Designing a minibinder for antibiotic biosynthesis monooxygenase

The target is antibiotic biosynthesis monooxygenase: MKRHLIRYKTKPDRADENERLVKAVFEELRGKSPEGVRYMTWRSGDGTFVHLVETETDGHADLITGLAAFQAFQSGIRDRCIDPPHRDVMTVVGHYRMLDE

The starting binder is: SAVEKAREILKGFSEEQLKAFLEDLSNGLPYDYVKRALEKGMSLREALEAFVEKYPVYLLDWVKSQ

The two are predicted to dock like this:
């Protein structure tokens, strides 16, 4: 399992646009239902977005990279941000019943 | 086609332009493709060429923003 956290903060007037682009990613994911990926995105009140992506192997990330909606979301992302995207590799410290599915 | 455009653009890149494009990718998930190609022993140019053959839109969008 590979786990990545991507964090950024949008310009105040661009947060709703960014959320719509992210929602389209999740709509495409649900339609294709790929195996070996888990993905969640949070939005805070100040326009901070946190993406947590879990992939079974490095190659499973390609299932997300190739999504048309993901490409659309990534296009112009730096221009939407006051704090640009930062990526970290993560280690699990603990977990409990996220969204009960 | 998008792939043919991306391929031609990348042919014209200097080493510095290749590094700049890689830096742009390095903050997101698509970087994992390029990272794997480099780990297999591909050069940076070879790795980015393989990347744009599959995902040309990322280069085309980056060039528009330059």
């Amino acid at each position: 399992m590979k786990r990545h956290l991507i964090r950024y903060k949008t310009k105040p007037d661009r947060a709703d646009e960014n959320e719509r682009l992210v929602k389209a990613v999740f709509e495409e994911l649900r339609g294709k239902s790929p195996e070996g990926v888990r993905y969640m995105t949070w939005r805070s009140g100040d326009g901070t977005f946190v993406h947590l992506v879990e992939t079974e192997t490095d190659g499973h990330a390609d299932l997300i990279t190739g999504l048309a909606a993901f490409q659309a979301f990534q296009s112009g992302i730096r221009d939407r941000c006051i704090d640009p995207p930062h990526r970290d590799v993560m280690t699990v410290v603990g977990h409990y019943r996220m969204l009960d599915e | 086609s998008a792939v043919e455009k991306a391929r031609e653009i990348l042919k014209g890149f200097s080493e510095e332009q290749l590094k700049a494009f890689l830096e742009d990718l390095s903050n997101g998930l698509p970087y994992d493709y390029v990272k794997r190609a480099l780990e297999k022993g591909m050069s940076l140019r070879e790795a980015l060429e393989a990347f744009v053959e599959k995902y040309p839109v990322y280069l085309l969008d980056w060039v528009k923003s330059q």

Every structure and outcome here comes from computation, and none has been measured in an experiment.

What happens when binder Ser26 changes to Asp and Tyr58 to Ser? The predicted effect is strongly negative relative to the parent, meaning the best design so far. In the parent, Ser26 in helix 2 only grazes target Arg87, while Tyr58 in helix 5 hydrogen-bonds to the backbone of target Thr65 and lies against Thr65, Gln71 and Gln74. The mutant cannot be placed reliably on the target. Losing the aromatic ring is a plausible cause, though the two substitutions are not separated.

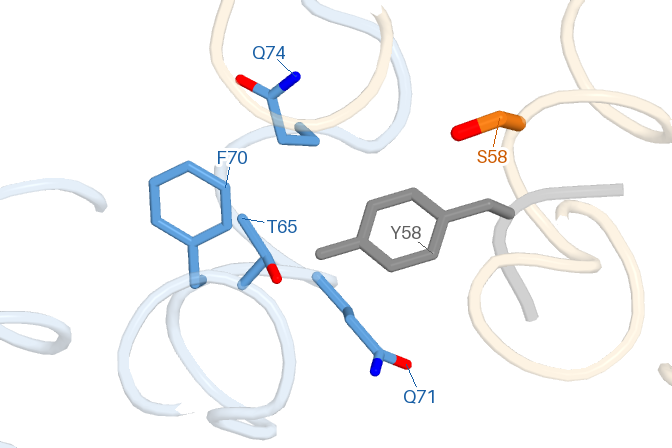
Binder Tyr58 to Ser, with the old side chain in gray, the new one in orange, and target Thr65, Phe70, Gln71 and Gln74 in blue. Throughout, dashed lines are the polar contacts of just the one model drawn; only those that persist from model to model count as bonds in the text.

How does the binder respond to Trp62 to Tyr? Predicted binding is essentially unchanged, and the parent stays. Neither ring makes a lasting contact with the target from this helix 5 position, which probably explains the indifference.

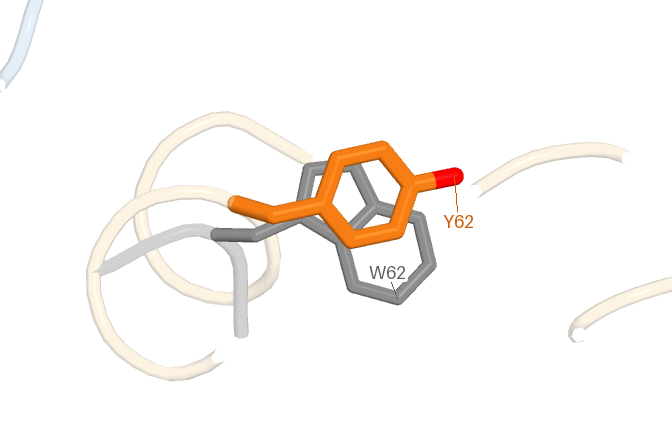
Binder Trp62 to Tyr, with no target residue near enough to be drawn.

What does Leu29 to Lys do in binder helix 3? The calculation heavily disfavors it. Leucine nestles against target Val53, Ala61 and Ile64, a hydrophobic patch, and with lysine no dependable binding arrangement emerges. The likely problem is the cost of stripping water from a charged group among nonpolar side chains.

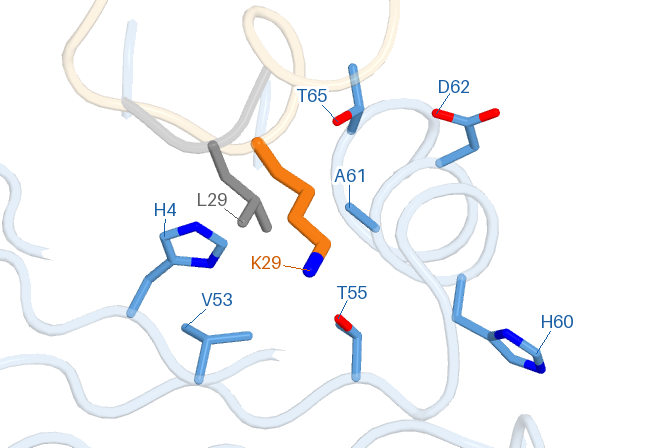
Binder Leu29 to Lys, shown with target residues including His4, Val53, Ala61 and Thr65.

What follows from changing binder Tyr31 to Leu and Tyr55 to Arg? This mutant is predicted to bind far more weakly. Tyr31 in helix 3 rests on target Arg87, and the loop residue Tyr55 covers target Thr65 and Gly66. With both rings gone, the binder's placement becomes uncertain. Flat rings may suit these surfaces better than branched or charged side chains, but either substitution could be responsible.

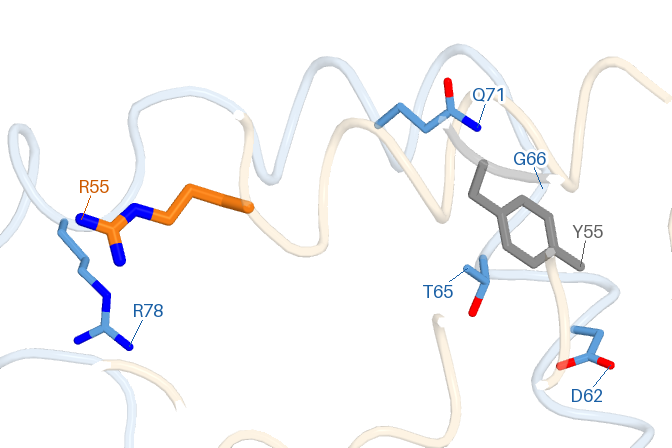
Binder Tyr55 to Arg, with target Asp62, Thr65, Gly66, Gln71 and Arg78.

How does Phe51 to Tyr in binder helix 4 fare? Its predicted effect is large and negative. Phe51 has no persistent contact with the target, yet the added hydroxyl leaves the mutant without a well-defined bound position. The contacts do not explain this, although a disturbance of the binder's own packing is possible.

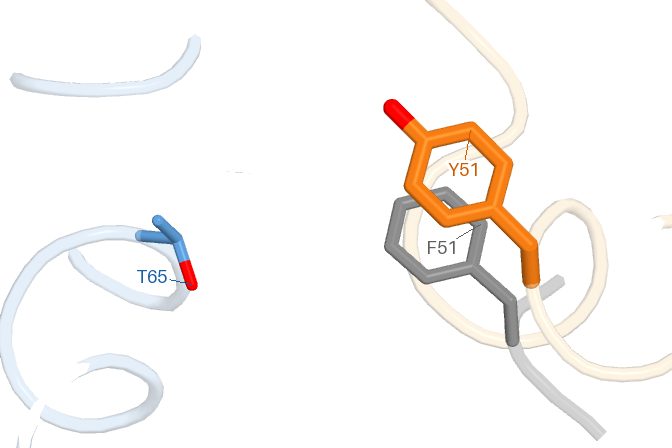
Binder Phe51 to Tyr, with target Thr65.

What is the effect of Gly28 to Tyr, in the loop between binder helices 2 and 3? The mutant is predicted to bind more tightly and becomes the parent. Glycine offers a backbone hydrogen bond to target Arg87, whereas tyrosine lies against target Gln74 and Pro85 and hydrogen-bonds to Arg78. Binder Ser26 now makes a backbone hydrogen bond to target Arg87, and binder Leu29 also reaches target His4 and Thr65. The ring appears to fill unused space, outweighing losses such as the salt bridge from binder Asp32 to target Arg87.

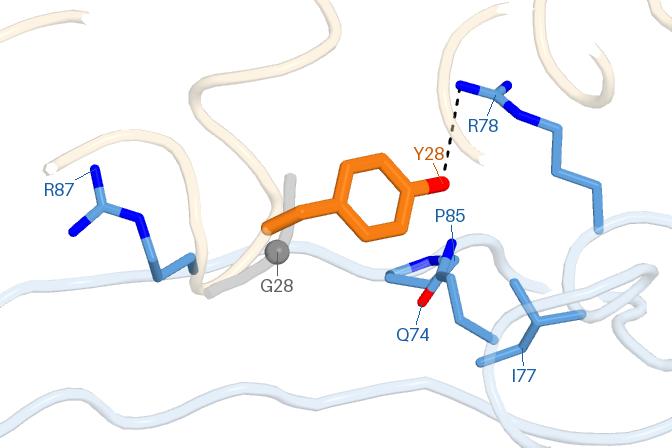
Binder Gly28 to Tyr, with target Gln74, Ile77, Arg78, Pro85 and Arg87.

What if binder Asn27 changes to Val and Trp62 to Glu? The pair is strongly disfavored by the calculation. Asn27 in helix 2 sits against target Pro85 and His86, and Trp62 just brushes target Arg78. Glutamate might in principle pair with that arginine, but no trustworthy complex results. Branched valine may fit poorly at the end of the helix, though its share of the loss is unknown.

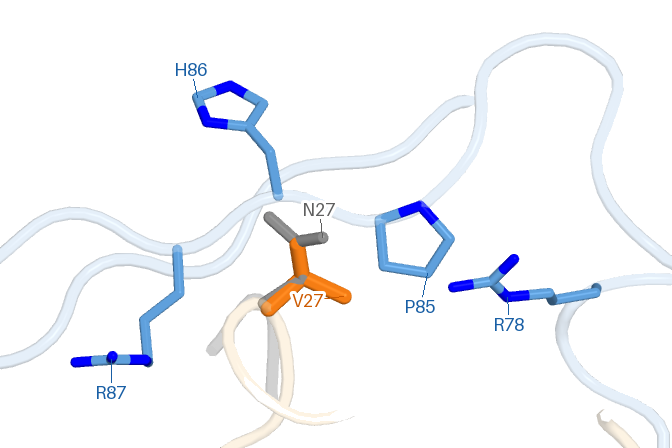
Binder Asn27 to Val, with target Arg78, Pro85, His86 and Arg87.

How do Leu29 to Asp and Asp32 to Asn act together in binder helix 3? Predicted binding is much weaker, and the binder finds no convincing placement. In the parent, Leu29 touches target His4, Val53, Ala61, Ile64 and Thr65, while Asp32 forms a salt bridge with target Lys2 and a hydrogen bond with His4. As with lysine, a charge at position 29 probably suits the hydrophobic patch badly, and removing the charge at 32 may add to the cost.

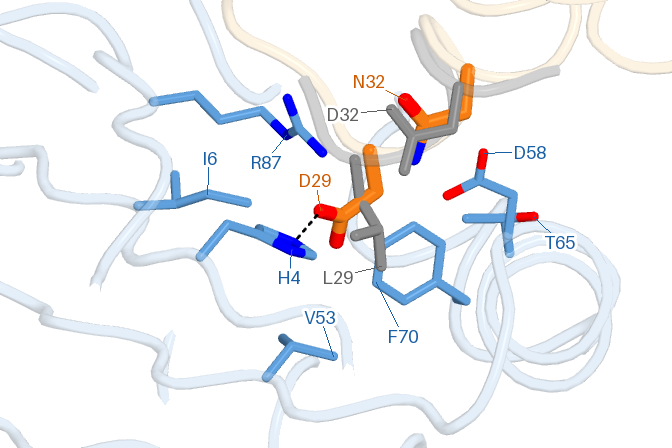
Binder Leu29 to Asp and Asp32 to Asn, with target residues including His4, Ile6, Val53, Asp58 and Phe70.

What comes of binder Ser26 to Asp combined with Asp61 to Tyr? The predicted effect is sharply negative. Asp26 keeps the backbone hydrogen bond to target Arg87 and adds a salt bridge to it. In helix 5, Asp61 touches target Ser75 and hydrogen-bonds to the Gly76 backbone; tyrosine gives up that bond and spreads over target Gln71, Gln74 and Ser75. Meanwhile binder Leu29 loses target His4, Val53 and Ala61, suggesting that the new contacts come at the expense of the hydrophobic patch.

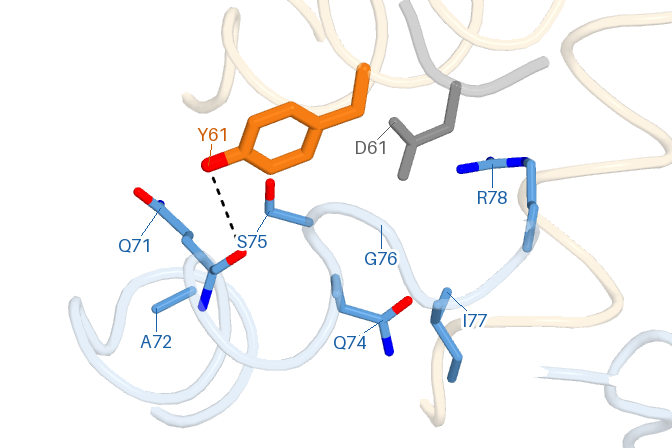
Binder Asp61 to Tyr, with target residues including Gln71, Gln74, Ser75 and Gly76.

What does binder Asp61 to Phe do by itself? It is predicted to bind more weakly. Like tyrosine, phenylalanine lies across target Gln71, Gln74 and Ser75 and forfeits the hydrogen bond to Gly76. Extra packing elsewhere, including binder Leu29 against target Phe70, does not make up the difference. A small hydrogen-bond acceptor seems to match this target loop better than a ring does.

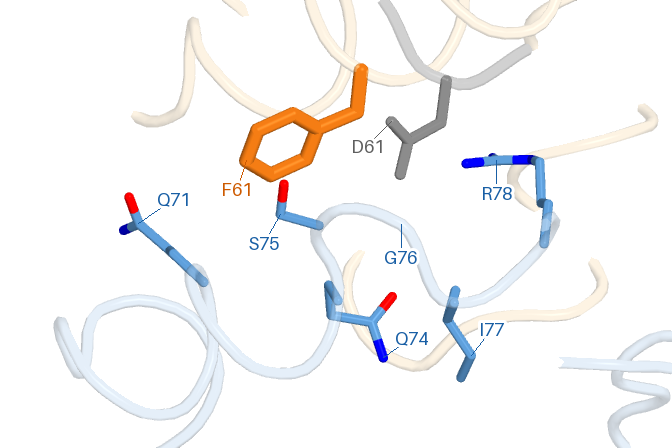
Binder Asp61 to Phe, with target Gln71 and the stretch from Gln74 to Arg78.

Where do Arg36 to Leu and Trp62 to Tyr leave the binder? The calculation puts the mutant about level with the parent, so neither is carried forward. Arg36 in helix 3 forms a salt bridge with target Asp62 and hydrogen-bonds to the backbone of target Asp58, while leucine holds no regular contact. Binder Tyr62 and Tyr28 both gain packing against target Arg78. Either the contacts of Arg36 are worth little or the gains offset their loss.

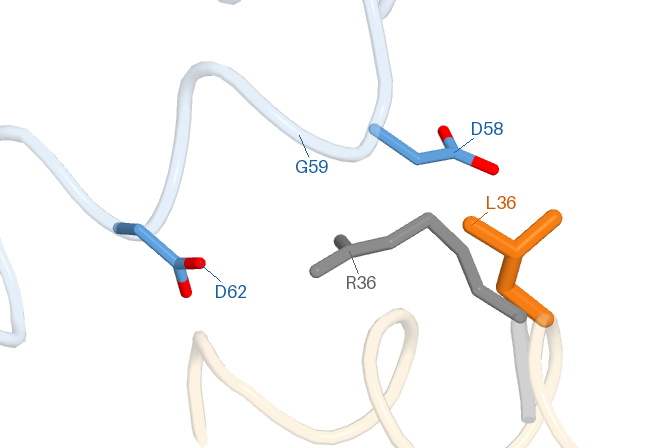
Binder Arg36 to Leu, with target Asp58, Gly59 and Asp62.

What is the result of Tyr58 to His and Asp61 to Gln in binder helix 5? The predicted effect is negative. Histidine retains tyrosine's contact with target Gln74 and adds a hydrogen bond to it. Glutamine bonds to the backbone of target Gly76 and Ile77 but no longer rests on Ser75. Added hydrogen bonds evidently do not guarantee a gain; the smaller ring or the missing negative charge may matter more.

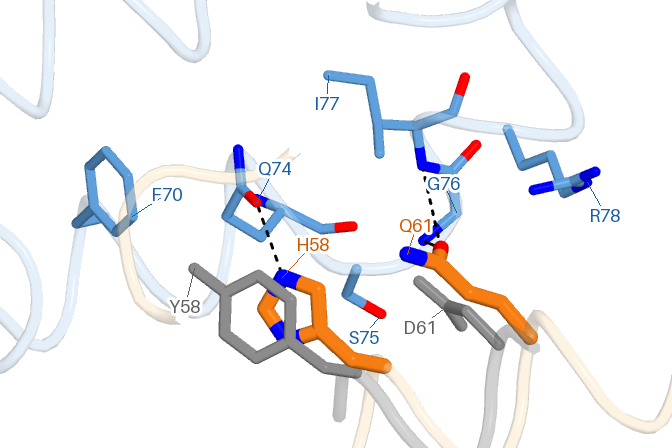
Binder Tyr58 to His and Asp61 to Gln, with target residues including Gln74, Ser75, Gly76 and Ile77.

How does Lys54 to Tyr in binder helix 4 compare with the parent? The predicted effect is neutral, and the parent is retained. Lysine only skims target Asp62 and Gln71, whereas the tyrosine residue makes a backbone hydrogen bond to Gln71. Elsewhere, binder Leu29 gains target Phe70 but loses Ala61 and Ile64, so the changes may simply cancel.

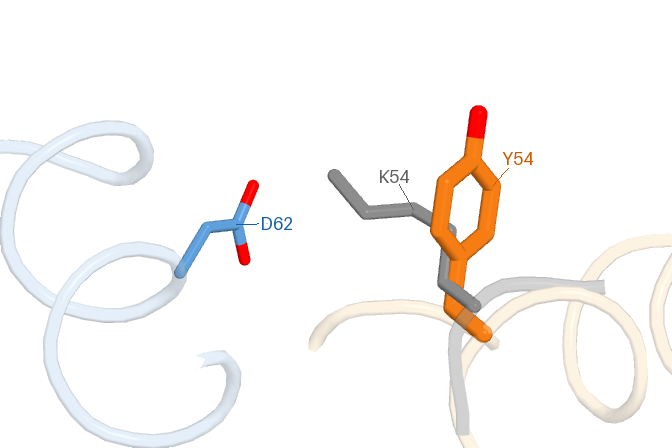
Binder Lys54 to Tyr, with target Asp62.

What happens with binder Asn27 to Trp and Asp61 to Glu? The calculation disfavors this mutant by a wide margin and gives it no reliable position on the target. Tryptophan may be too bulky where Asn27 meets target Pro85 and His86. Glutamate keeps the charge of Asp61, but its extra length could spoil the fit to target Ser75 and Gly76. The two effects cannot be told apart.

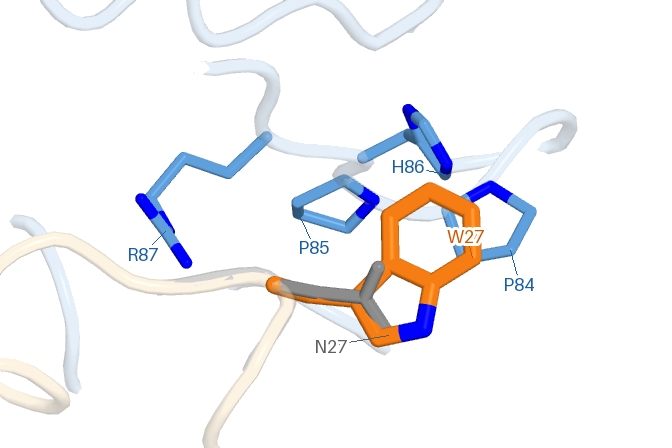
Binder Asn27 to Trp, with target Pro84, Pro85, His86 and Arg87.

What do Leu29 to Phe and Ser65 to Trp do to the binder? The pair is favored by the calculation, and both substitutions pass into the parent. Phe29 keeps target His4, Val53, Ala61 and Ile64, and exchanges Thr65 for the nonpolar Ile6 and Phe70. In helix 5, Ser65 touches target Arg78, and tryptophan extends that contact to Asp79. A larger hydrophobic residue plausibly fills the patch where charges fared badly, while the indole covers more surface, but neither can be credited alone.

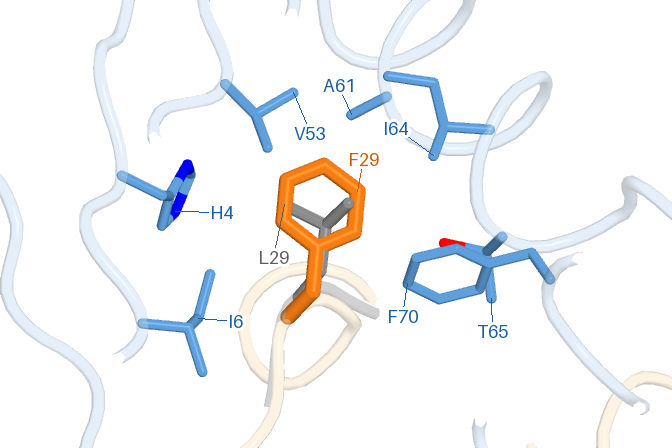
Binder Leu29 to Phe, with target His4, Ile6, Val53, Ala61, Ile64, Thr65 and Phe70.

What about Tyr33 to Phe with Lys35 to Glu, both in binder helix 3? The predicted effect is positive, making this mutant the new parent. Either ring at position 33 scarcely reaches target Asp62. Lys35 has no stable partner on the target, but glutamate forms a salt bridge with target Lys2. Binder Tyr28 also gains packing against target Gln74 and Ile77. The charge reversal is the more obvious explanation, though it is not tested separately.

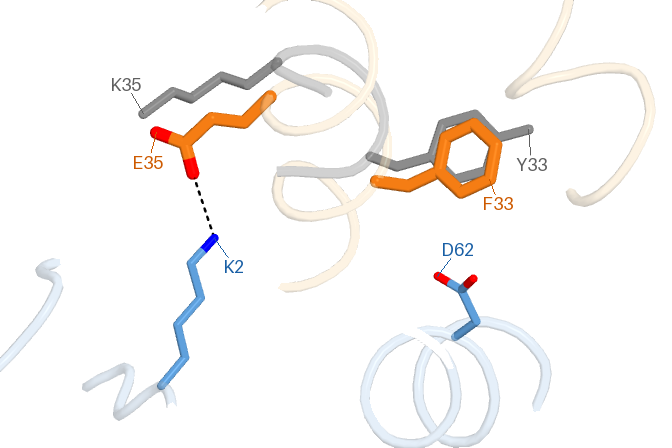
Binder Tyr33 to Phe and Lys35 to Glu, with target Lys2 and Asp62.

How do the binder loop substitutions Tyr28 to Leu and Tyr55 to Gly turn out? The mutant is predicted to bind much more weakly, with no credible bound arrangement. Tyr28 spans target Gln74, Ile77, Arg78 and Pro85, a reach that leucine probably cannot match. Tyr55 covers target Thr65 and Gly66 and hydrogen-bonds to the backbone of target Asp62, and glycine removes its side chain altogether. Both losses may contribute.

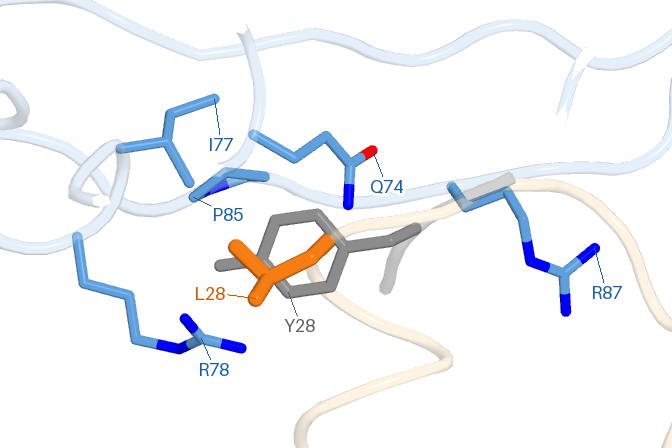
Binder Tyr28 to Leu, with target Gln74, Ile77, Arg78, Pro85 and Arg87.

What is the effect of binder Asp32 to Gln? It is disfavored by the calculation, and the parent stands. Aspartate forms a salt bridge with target Lys2 and leans on His4, while neutral glutamine makes only glancing contact with target Lys2, His4 and Ala61. Binder Asn27 and Tyr28 also lose some packing. A negative charge seems useful here, consistent with the earlier mutant containing Asn32.

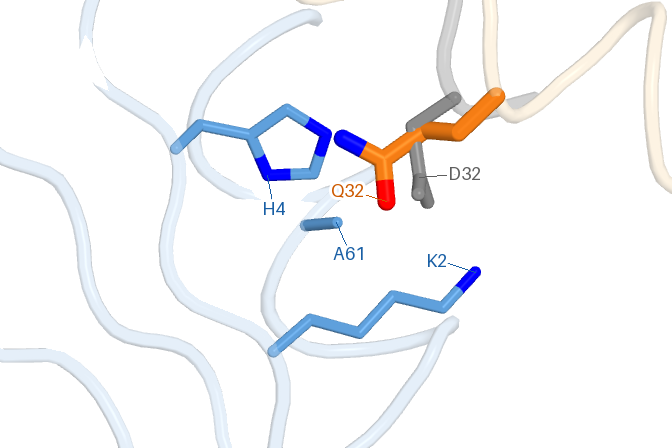
Binder Asp32 to Gln, with target Lys2, His4 and Ala61.

The best design overall carries Gly28 to Tyr, Leu29 to Phe, Tyr33 to Phe, Lys35 to Glu and Ser65 to Trp. Its interface is modelled with confidence, and it is predicted to bind far more tightly than the starting binder.

Its sequence is: SAVEKAREILKGFSEEQLKAFLEDLSNYFPYDFVERALEKGMSLREALEAFVEKYPVYLLDWVKWQ

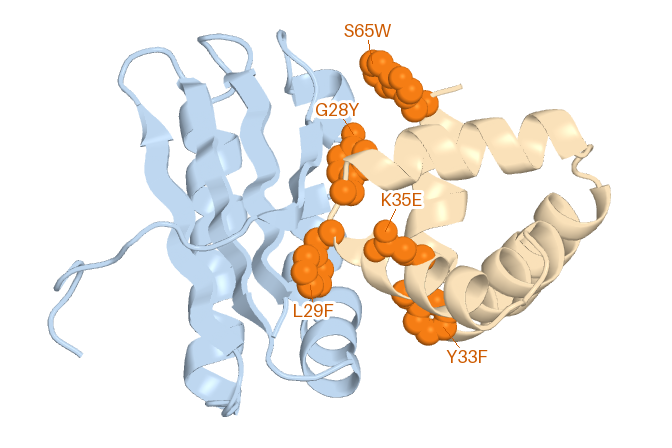
The whole final complex, with the target in pale blue, the binder in pale orange and the side chains that differ from the start as orange spheres.

Against this target, the predictions favor an interface built around neighboring aromatic residues. Binder position 28 suits a tyrosine lying between target Gln74, Ile77, Arg78 and Pro85, the only gain traced to a single substitution. Position 29 calls for a hydrophobic side chain, leucine or phenylalanine, against target Val53, Ala61 and Ile64.

Around that center, the predictions favor acidic residues at binder positions 32 and 35 facing target Lys2, and aspartate at 61 beside target Ser75 and Arg78. Evidence from paired substitutions, which is less certain, supports binder Trp65 over target Arg78 and Asp79, along with keeping binder Asn27 and the tyrosines at 31, 55 and 58. Binder positions 36, 54 and 62 appear to tolerate some change.

The calculations argue against a charge at binder position 29, a neutral amide at 32, a ring at 61 and tyrosine in place of Phe51. They also suggest judging any new salt bridge or hydrogen bond by whether the central hydrophobic packing survives alongside it.